Engineer: The target is a multi-ubiquitin domain-containing protein from Actinomycetes, possibly just one domain of it. The site spans a glutamate-rich helix, nearby strands and loops.

Target sequence: MTAVSQELSKKKKDKEYKVVINGTETFLEHDRITYEELGELAFPGHDPAAMFTVTYRHADPSHGGKASGTLVAGESVKVKKKGTEFHVRLTTRS

Starting antibody Fv: VH: EVQLVQSGAEVKKPGSSVKVSCKASGGTFGGSVISWVRQAPGQGLEWMGGILPLFGRANYAQKFQGRVTITADESTSTAYMELSSLRSEDTAVYYCARFPLSINRDRGISWGQGTLVTVSS VL: NFMLTQPHSVSESPGKTVTISCTRSSGSIGSAVVYWYQQRPGSAPTTVIYRDDERPSGVPDRFSGSIDSSSNSASLTISGLKTEDEADYYCQSYDVDLNIRVFGGGTKLTVL

A model of the two together, with the target as the first chain:
């Protein structure tokens, strides 16, 4: 590996946050995403009163967060540059 | 491409309210934040607030808290901004803008054409 | 929340290069992508840079964006200046803690 090749490798960075939502790659403009934003992205035609089950893994646990868990309405999670995964399920209202 | 078309110019008296509409066409309203940004004559762009149109949840810049209400009607793909207790310094062009939540599918920001609101006695 | 500070105005001759700075007052400039908008008189803003350094289709490659983490700033660079570049330029970012969008104060570019 030449010095030039090593320098080029050091300059290659992701400029945004790559997450996976229900198996689909999604690029976020910042490092935090809310329950509501995830619902909006996963089900763009959802009923305004829809409820979701949101689980995540490989999130950024800094600033008091968890690497995996669930989100409820009004909560958010910090994501890594890549590798954070979300599963969003539409639940039936009663 | 999503196009944003706003309601027409308005002339208002101090103390009254104005409600500006922003209709999306050529795409879905969901998957984005609809923001309202104003620009007084000769001044810069000032973010007022935004809404997740499917949830109907809005947030506001502190300066406008209590005077601005942002709503959305998902069935008509229309967002609304209502500013109350108008003063002469509220004279401005009001823009709506669509900011995609995912930047890998929506590469551009969509701006409405602007709505001039003139507040004069 | 934080502020984005831009020079009020900049001027430069046709064919030269200008750089417009956008400095974030608190928190990291790298916590959200930066957009740059061009606004001509009487017109809505148009995007010239998104995702820090990417150009939308139709924007000339003489427009470029960059991030400098050490000065906590973004920059818009316009090389080969043309008289048609005379406009107001705004940077914009996102405050993740308050969930709000922040615009810079704007920079009037004069080409003379």

Analyst: All structures and binding effects here are computed rather than measured, and may be mistaken. Binder residues carry VH or VL and are numbered sequentially along each chain; unmarked residues are the target's. Each variant is compared with the template, the best design so far.

Engineer: What about VH L54N/F55Y? VH Leu54 touches Glu40, Pro44 and His46, while VH Phe55 lies against Tyr35, Glu36, Gly39, His46 and Phe52.

Analyst: The rank hardly changes, so the template stays. VH Asn54 hydrogen-bonds to Glu40 and VH Tyr55 to the Glu36 backbone, perhaps just offsetting lost packing in CDR-H2.

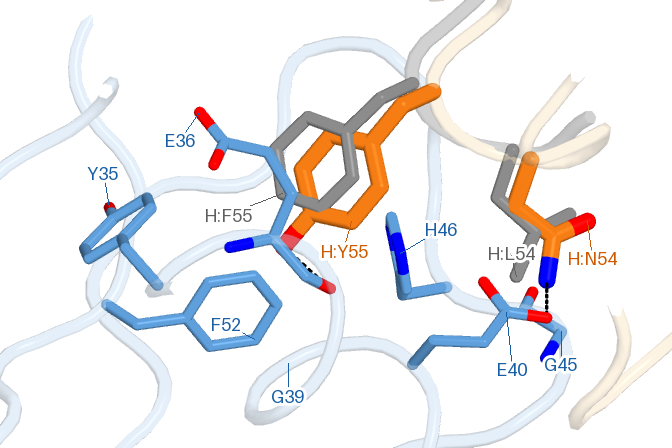
VH L54N/F55Y near Glu36, Glu40 and His46, with old side chains gray, new ones orange and target residues blue. Throughout, dashed lines are the polar contacts of just the one model drawn; only those that persist from model to model count as bonds in the text.

Engineer: And VH G30K/I103W? VH Gly30 grazes Glu40 and Pro44. In CDR-H3, VH Ile103 pairs backbones with Phe27 and rests along Phe27, Leu28 and Glu29.

Analyst: It probably ranks lower. VH Lys30 reaches Gly45, and VH Trp103 keeps the backbone bond but packs only against Glu29. The indole may be too bulky there.

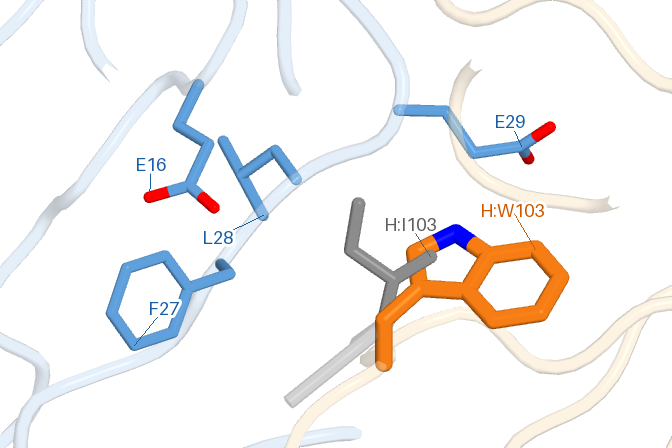
VH I103W beside Phe27, Leu28 and Glu29.

Engineer: VH G31L/F55T replaces a glycine that skims Glu40, along with that phenylalanine by the helix. What happens?

Analyst: The predicted effect is neutral. The pose shifts, with VH Leu31 meeting Glu40 and Leu41, and VH Thr55 meeting Thr34 and Glu36. New helix contacts may compensate for those lost at His46 and Phe52.

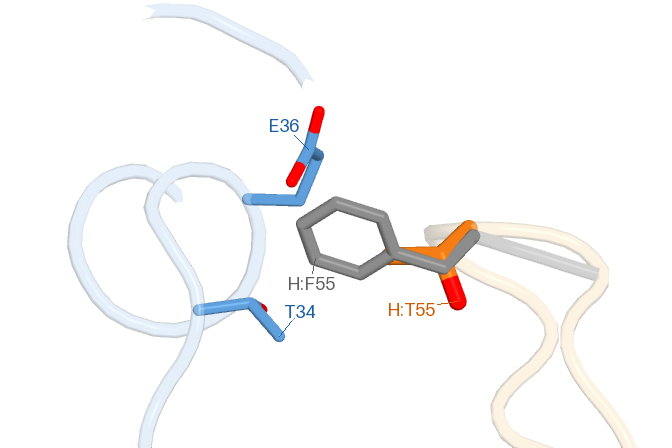
VH F55T with Thr34 and Glu36.

Engineer: How does VH F55H/R57K fare? It changes the same phenylalanine and an arginine salt-bridged to Glu36.

Analyst: It is predicted to strengthen binding and becomes the template. VH His55 hydrogen-bonds to His46, while VH Lys57 touches Glu36 without the bridge. A compact polar ring may suit this spot, though neither swap is isolated.

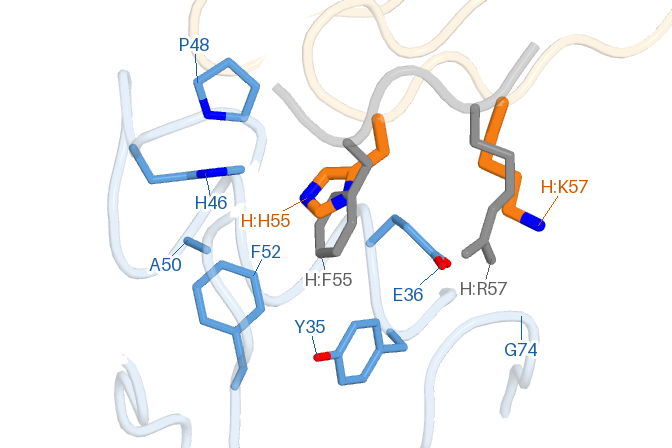
VH F55H/R57K near Glu36, His46 and Phe52.

Engineer: What of VH I103F with VL A32H? The isoleucine contacts Glu16 and the Phe27 stretch; the alanine brushes Lys15 and Glu29.

Analyst: The calculation strongly disfavors it. No reliable pose emerges, so crowding by the larger rings is only a guess.

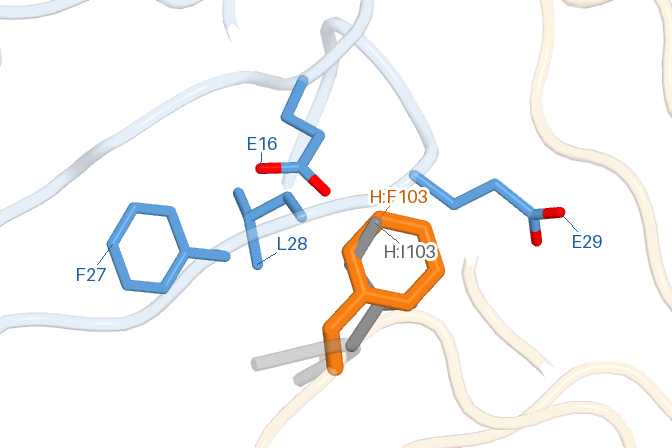
VH I103F with Glu16, Phe27, Leu28 and Glu29.

Engineer: And VH G30F/N104D? The glycine just reaches Glu40, and VH Asn104 hydrogen-bonds to the backbones of Glu25 and Phe27.

Analyst: This ranks lower. VH Phe30 touches Gly45, but VH Asp104 has no lasting contact. Aspartate lacks the amide's hydrogen-bond donor, and the acidic surface may also repel it.

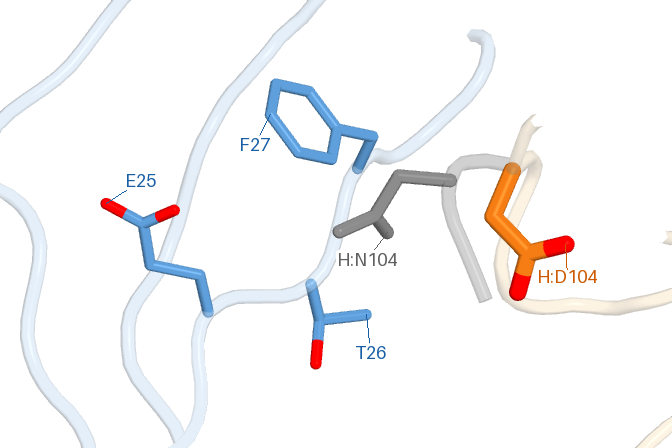
VH N104D beside Glu25, Thr26 and Phe27.

Engineer: How about VH L52I with VL D52R? The leucine sits against Glu36, Glu37 and Glu40; the aspartate forms a salt bridge with Lys15.

Analyst: Binding is predicted to weaken greatly, and the antibody cannot be placed with confidence. Arginine may repel Lys15, or isoleucine's branching may fit the helix poorly.

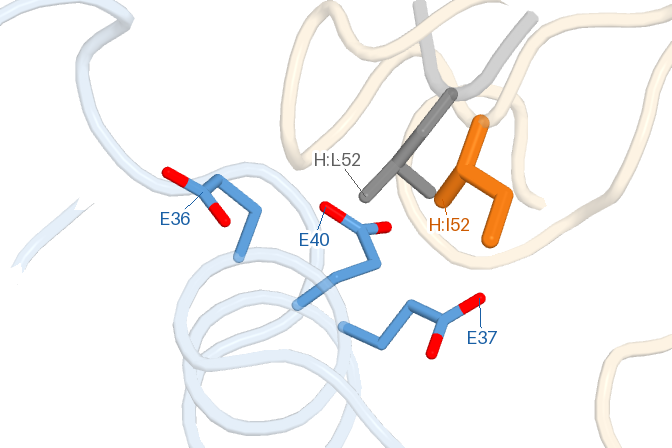
VH L52I with Glu36, Glu37 and Glu40.

Engineer: VH K57L/I103W changes the lysine on Glu36 and the isoleucine along the Phe27 strand. What follows?

Analyst: The predicted effect is strongly negative. VH Leu57 still touches Glu36, but VH Trp103 retains only its backbone bond. Both tryptophan variants lose strand packing, which suggests a poor fit.

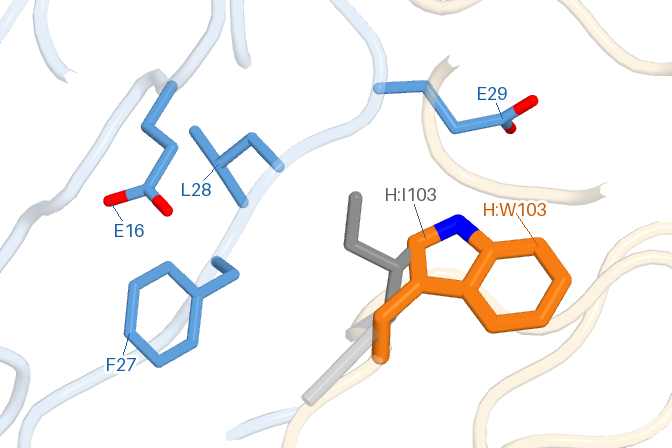
VH I103W near Glu16, Phe27, Leu28 and Glu29.

Engineer: And VH G30S/I103L, at the glycine near Glu40 and that same isoleucine?

Analyst: It ranks higher and is the new template. VH Ser30 touches Pro44 and hydrogen-bonds to the Gly45 backbone, VH Leu103 preserves isoleucine's contacts, and VH Arg105 gains contacts with Thr26 and Leu41. Either the added bonds or leucine's shape could be responsible.

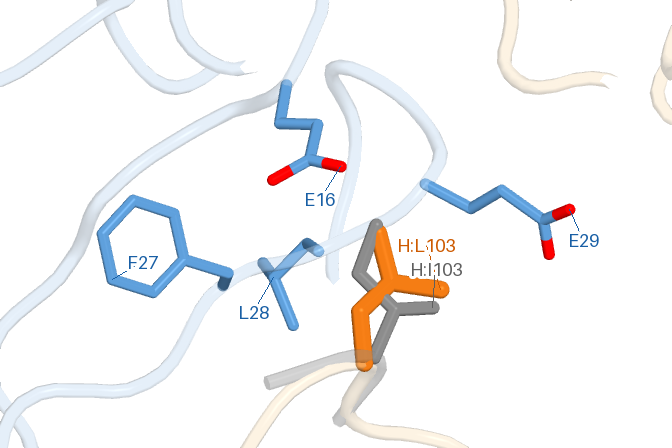
VH I103L near Glu16, Phe27, Leu28 and Glu29.

Engineer: What does VL A32G/V33I do in CDR-L1? The alanine's backbone bonds to Lys15, and the valine touches Lys15, Glu16 and Glu29.

Analyst: Predicted binding is essentially unchanged. Both positions keep those contacts, probably because one works through its backbone and the other changes conservatively.

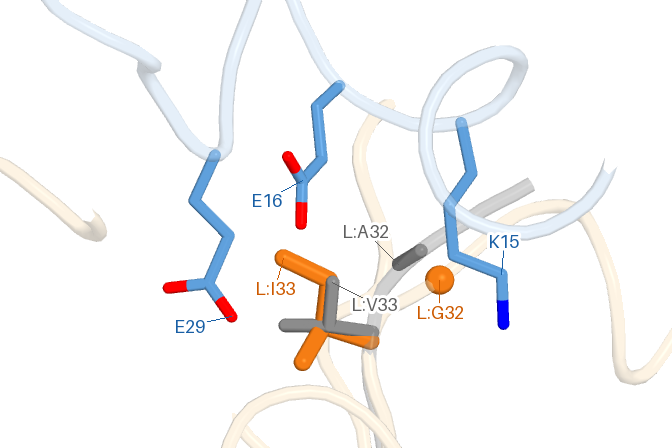
VL A32G/V33I beside Lys15, Glu16 and Glu29.

Engineer: And VL S28D/Y94K? The serine has no stable target contact, while the CDR-L3 tyrosine leans on Glu29 and His30.

Analyst: It ranks level with the template, which stays. VL Asp28 remains unengaged; VL Lys94 forms a salt bridge with Glu29 and a hydrogen bond with His30. These may merely replace what the ring provided.

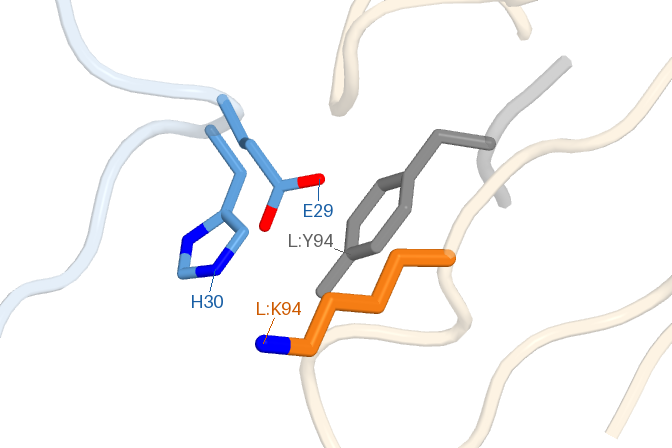
VL Y94K with Glu29 and His30.

Engineer: What about VL E54Y/N99Y? The glutamate is salt-bridged to Lys12, and the asparagine lightly touches His30.

Analyst: That ranks far lower. VL Tyr99 gains contacts with Asp31 and Arg32, but VL Tyr54 scarcely reaches Lys12, and VH Arg105 loses Thr24 and Thr26. The missing charge pair and those lost contacts may outweigh the gains.

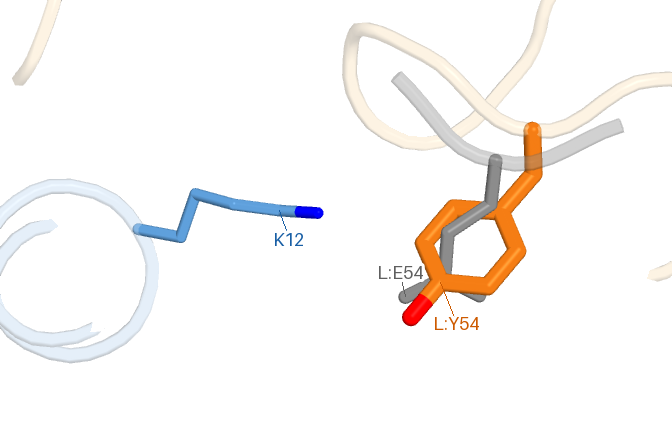
VL E54Y beside Lys12.

Engineer: How does VH H55K/L103R compare? The histidine bonds to His46 and the Glu36 backbone; the leucine covers Glu16 and Phe27 through Glu29.

Analyst: It is heavily disfavored by the calculation. VH Lys55 trades those hydrogen bonds for one to the Ala50 backbone. VH Arg103 forms a salt bridge with Glu16 but leaves Leu28 and Glu29. Complementary charge apparently cannot replace fit here.

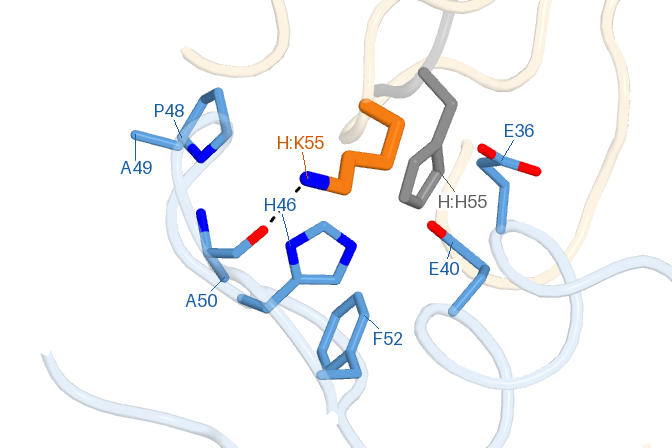
VH H55K near Glu36, His46 and Ala50.

Engineer: And VL V33E/Y35Q? The valine lies against Lys15, Glu16 and Glu29, and the tyrosine hydrogen-bonds to Glu29.

Analyst: Much weaker binding is predicted, with no dependable pose. Glutamate may be repelled by Glu16 and Glu29, and glutamine may lack tyrosine's reach.

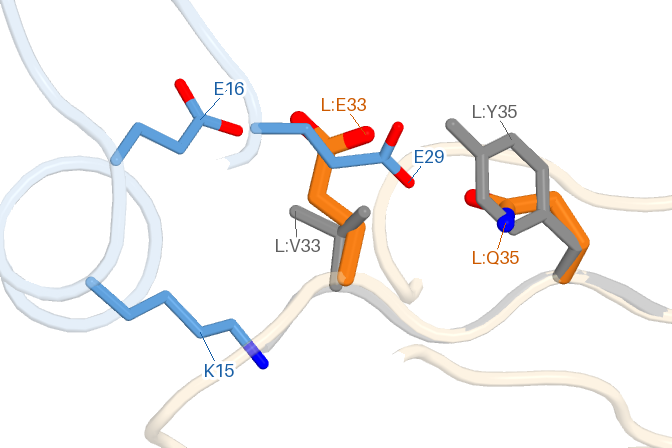
VL V33E/Y35Q with Lys15, Glu16 and Glu29.

Engineer: What of VH L54N with VL D52Q? The leucine now touches Gly45 and His46; the aspartate touches Lys12 and pairs with Lys15.

Analyst: The predicted effect is positive, making this the template. VH Asn54 hydrogen-bonds to Glu40 and to His46's side chain and backbone. VL Gln52 makes no persistent contact, but VL Asp53 takes over the Lys15 bridge. The polar network may help, although VH L54N was neutral alongside VH F55Y, so its context or the VL swap may matter.

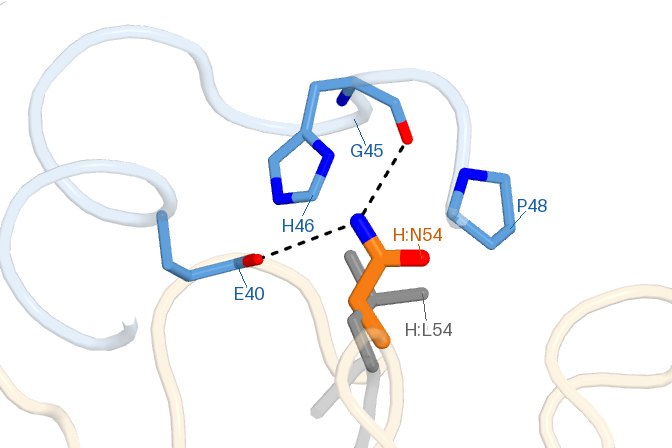
VH L54N near Glu40, Gly45, His46 and Pro48.

Engineer: And VL V33E/R51Y? The valine pairs backbones with Glu29, and the arginine is salt-bridged to Glu16.

Analyst: It ranks much lower and yields no trustworthy pose. Adding an acid while removing a positive charge plausibly makes this patch repel Glu16 and Glu29.

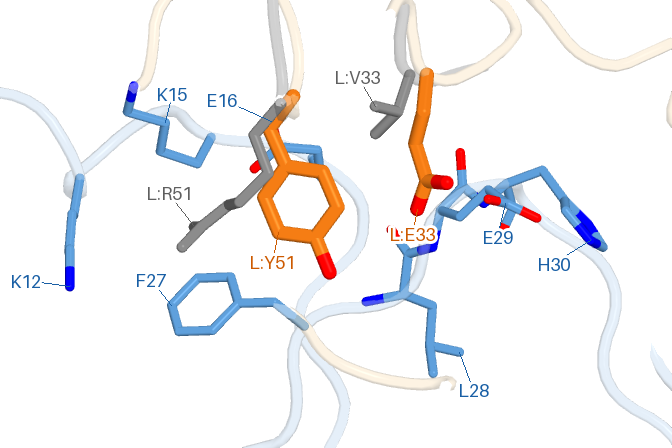
VL V33E/R51Y with Lys15, Glu16 and Glu29.

Engineer: Which design ranks highest overall?

Analyst: The one carrying VH G30S/L54N/F55H/R57K/I103L and VL D52Q. It ranks far above the start, with a confidently predicted interface.

Its sequence: VH: EVQLVQSGAEVKKPGSSVKVSCKASGGTFSGSVISWVRQAPGQGLEWMGGILPNHGKANYAQKFQGRVTITADESTSTAYMELSSLRSEDTAVYYCARFPLSLNRDRGISWGQGTLVTVSS VL: NFMLTQPHSVSESPGKTVTISCTRSSGSIGSAVVYWYQQRPGSAPTTVIYRQDERPSGVPDRFSGSIDSSSNSASLTISGLKTEDEADYYCQSYDVDLNIRVFGGGTKLTVL

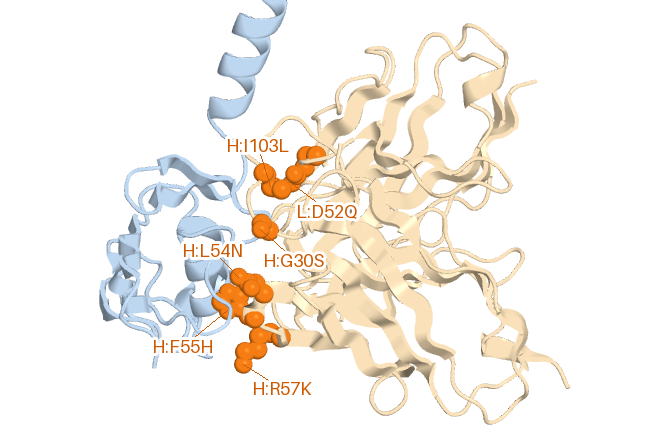
The whole complex, with the target pale blue, the binder pale orange and side chains that differ from the start as orange spheres.

Engineer: So what does this target want from a binder?

Analyst: The swaps come in pairs, so individual preferences are inferences. Along the Phe27 strand, the predictions favor backbone pairing, a medium aliphatic side chain like VH Leu103 and a hydrogen-bond donor like VH Asn104. VH Leu52 and VH Leu101 cover the helix, while compact, polar VH Asn54 and VH His55 link it to His46. The favored design also meets Glu29 with VL Val33, VL Tyr35 and VL Arg101, Glu16 with VL Arg51, and the target's lysines with CDR-L2 acids.

The predictions argue against aromatics or arginine at VH 103, acids at VH 104 or VL 33, and arginine at VL 52. They also counsel against giving up VL Arg51 or VL Glu54. A new salt bridge need not improve the rank, especially when it costs close packing.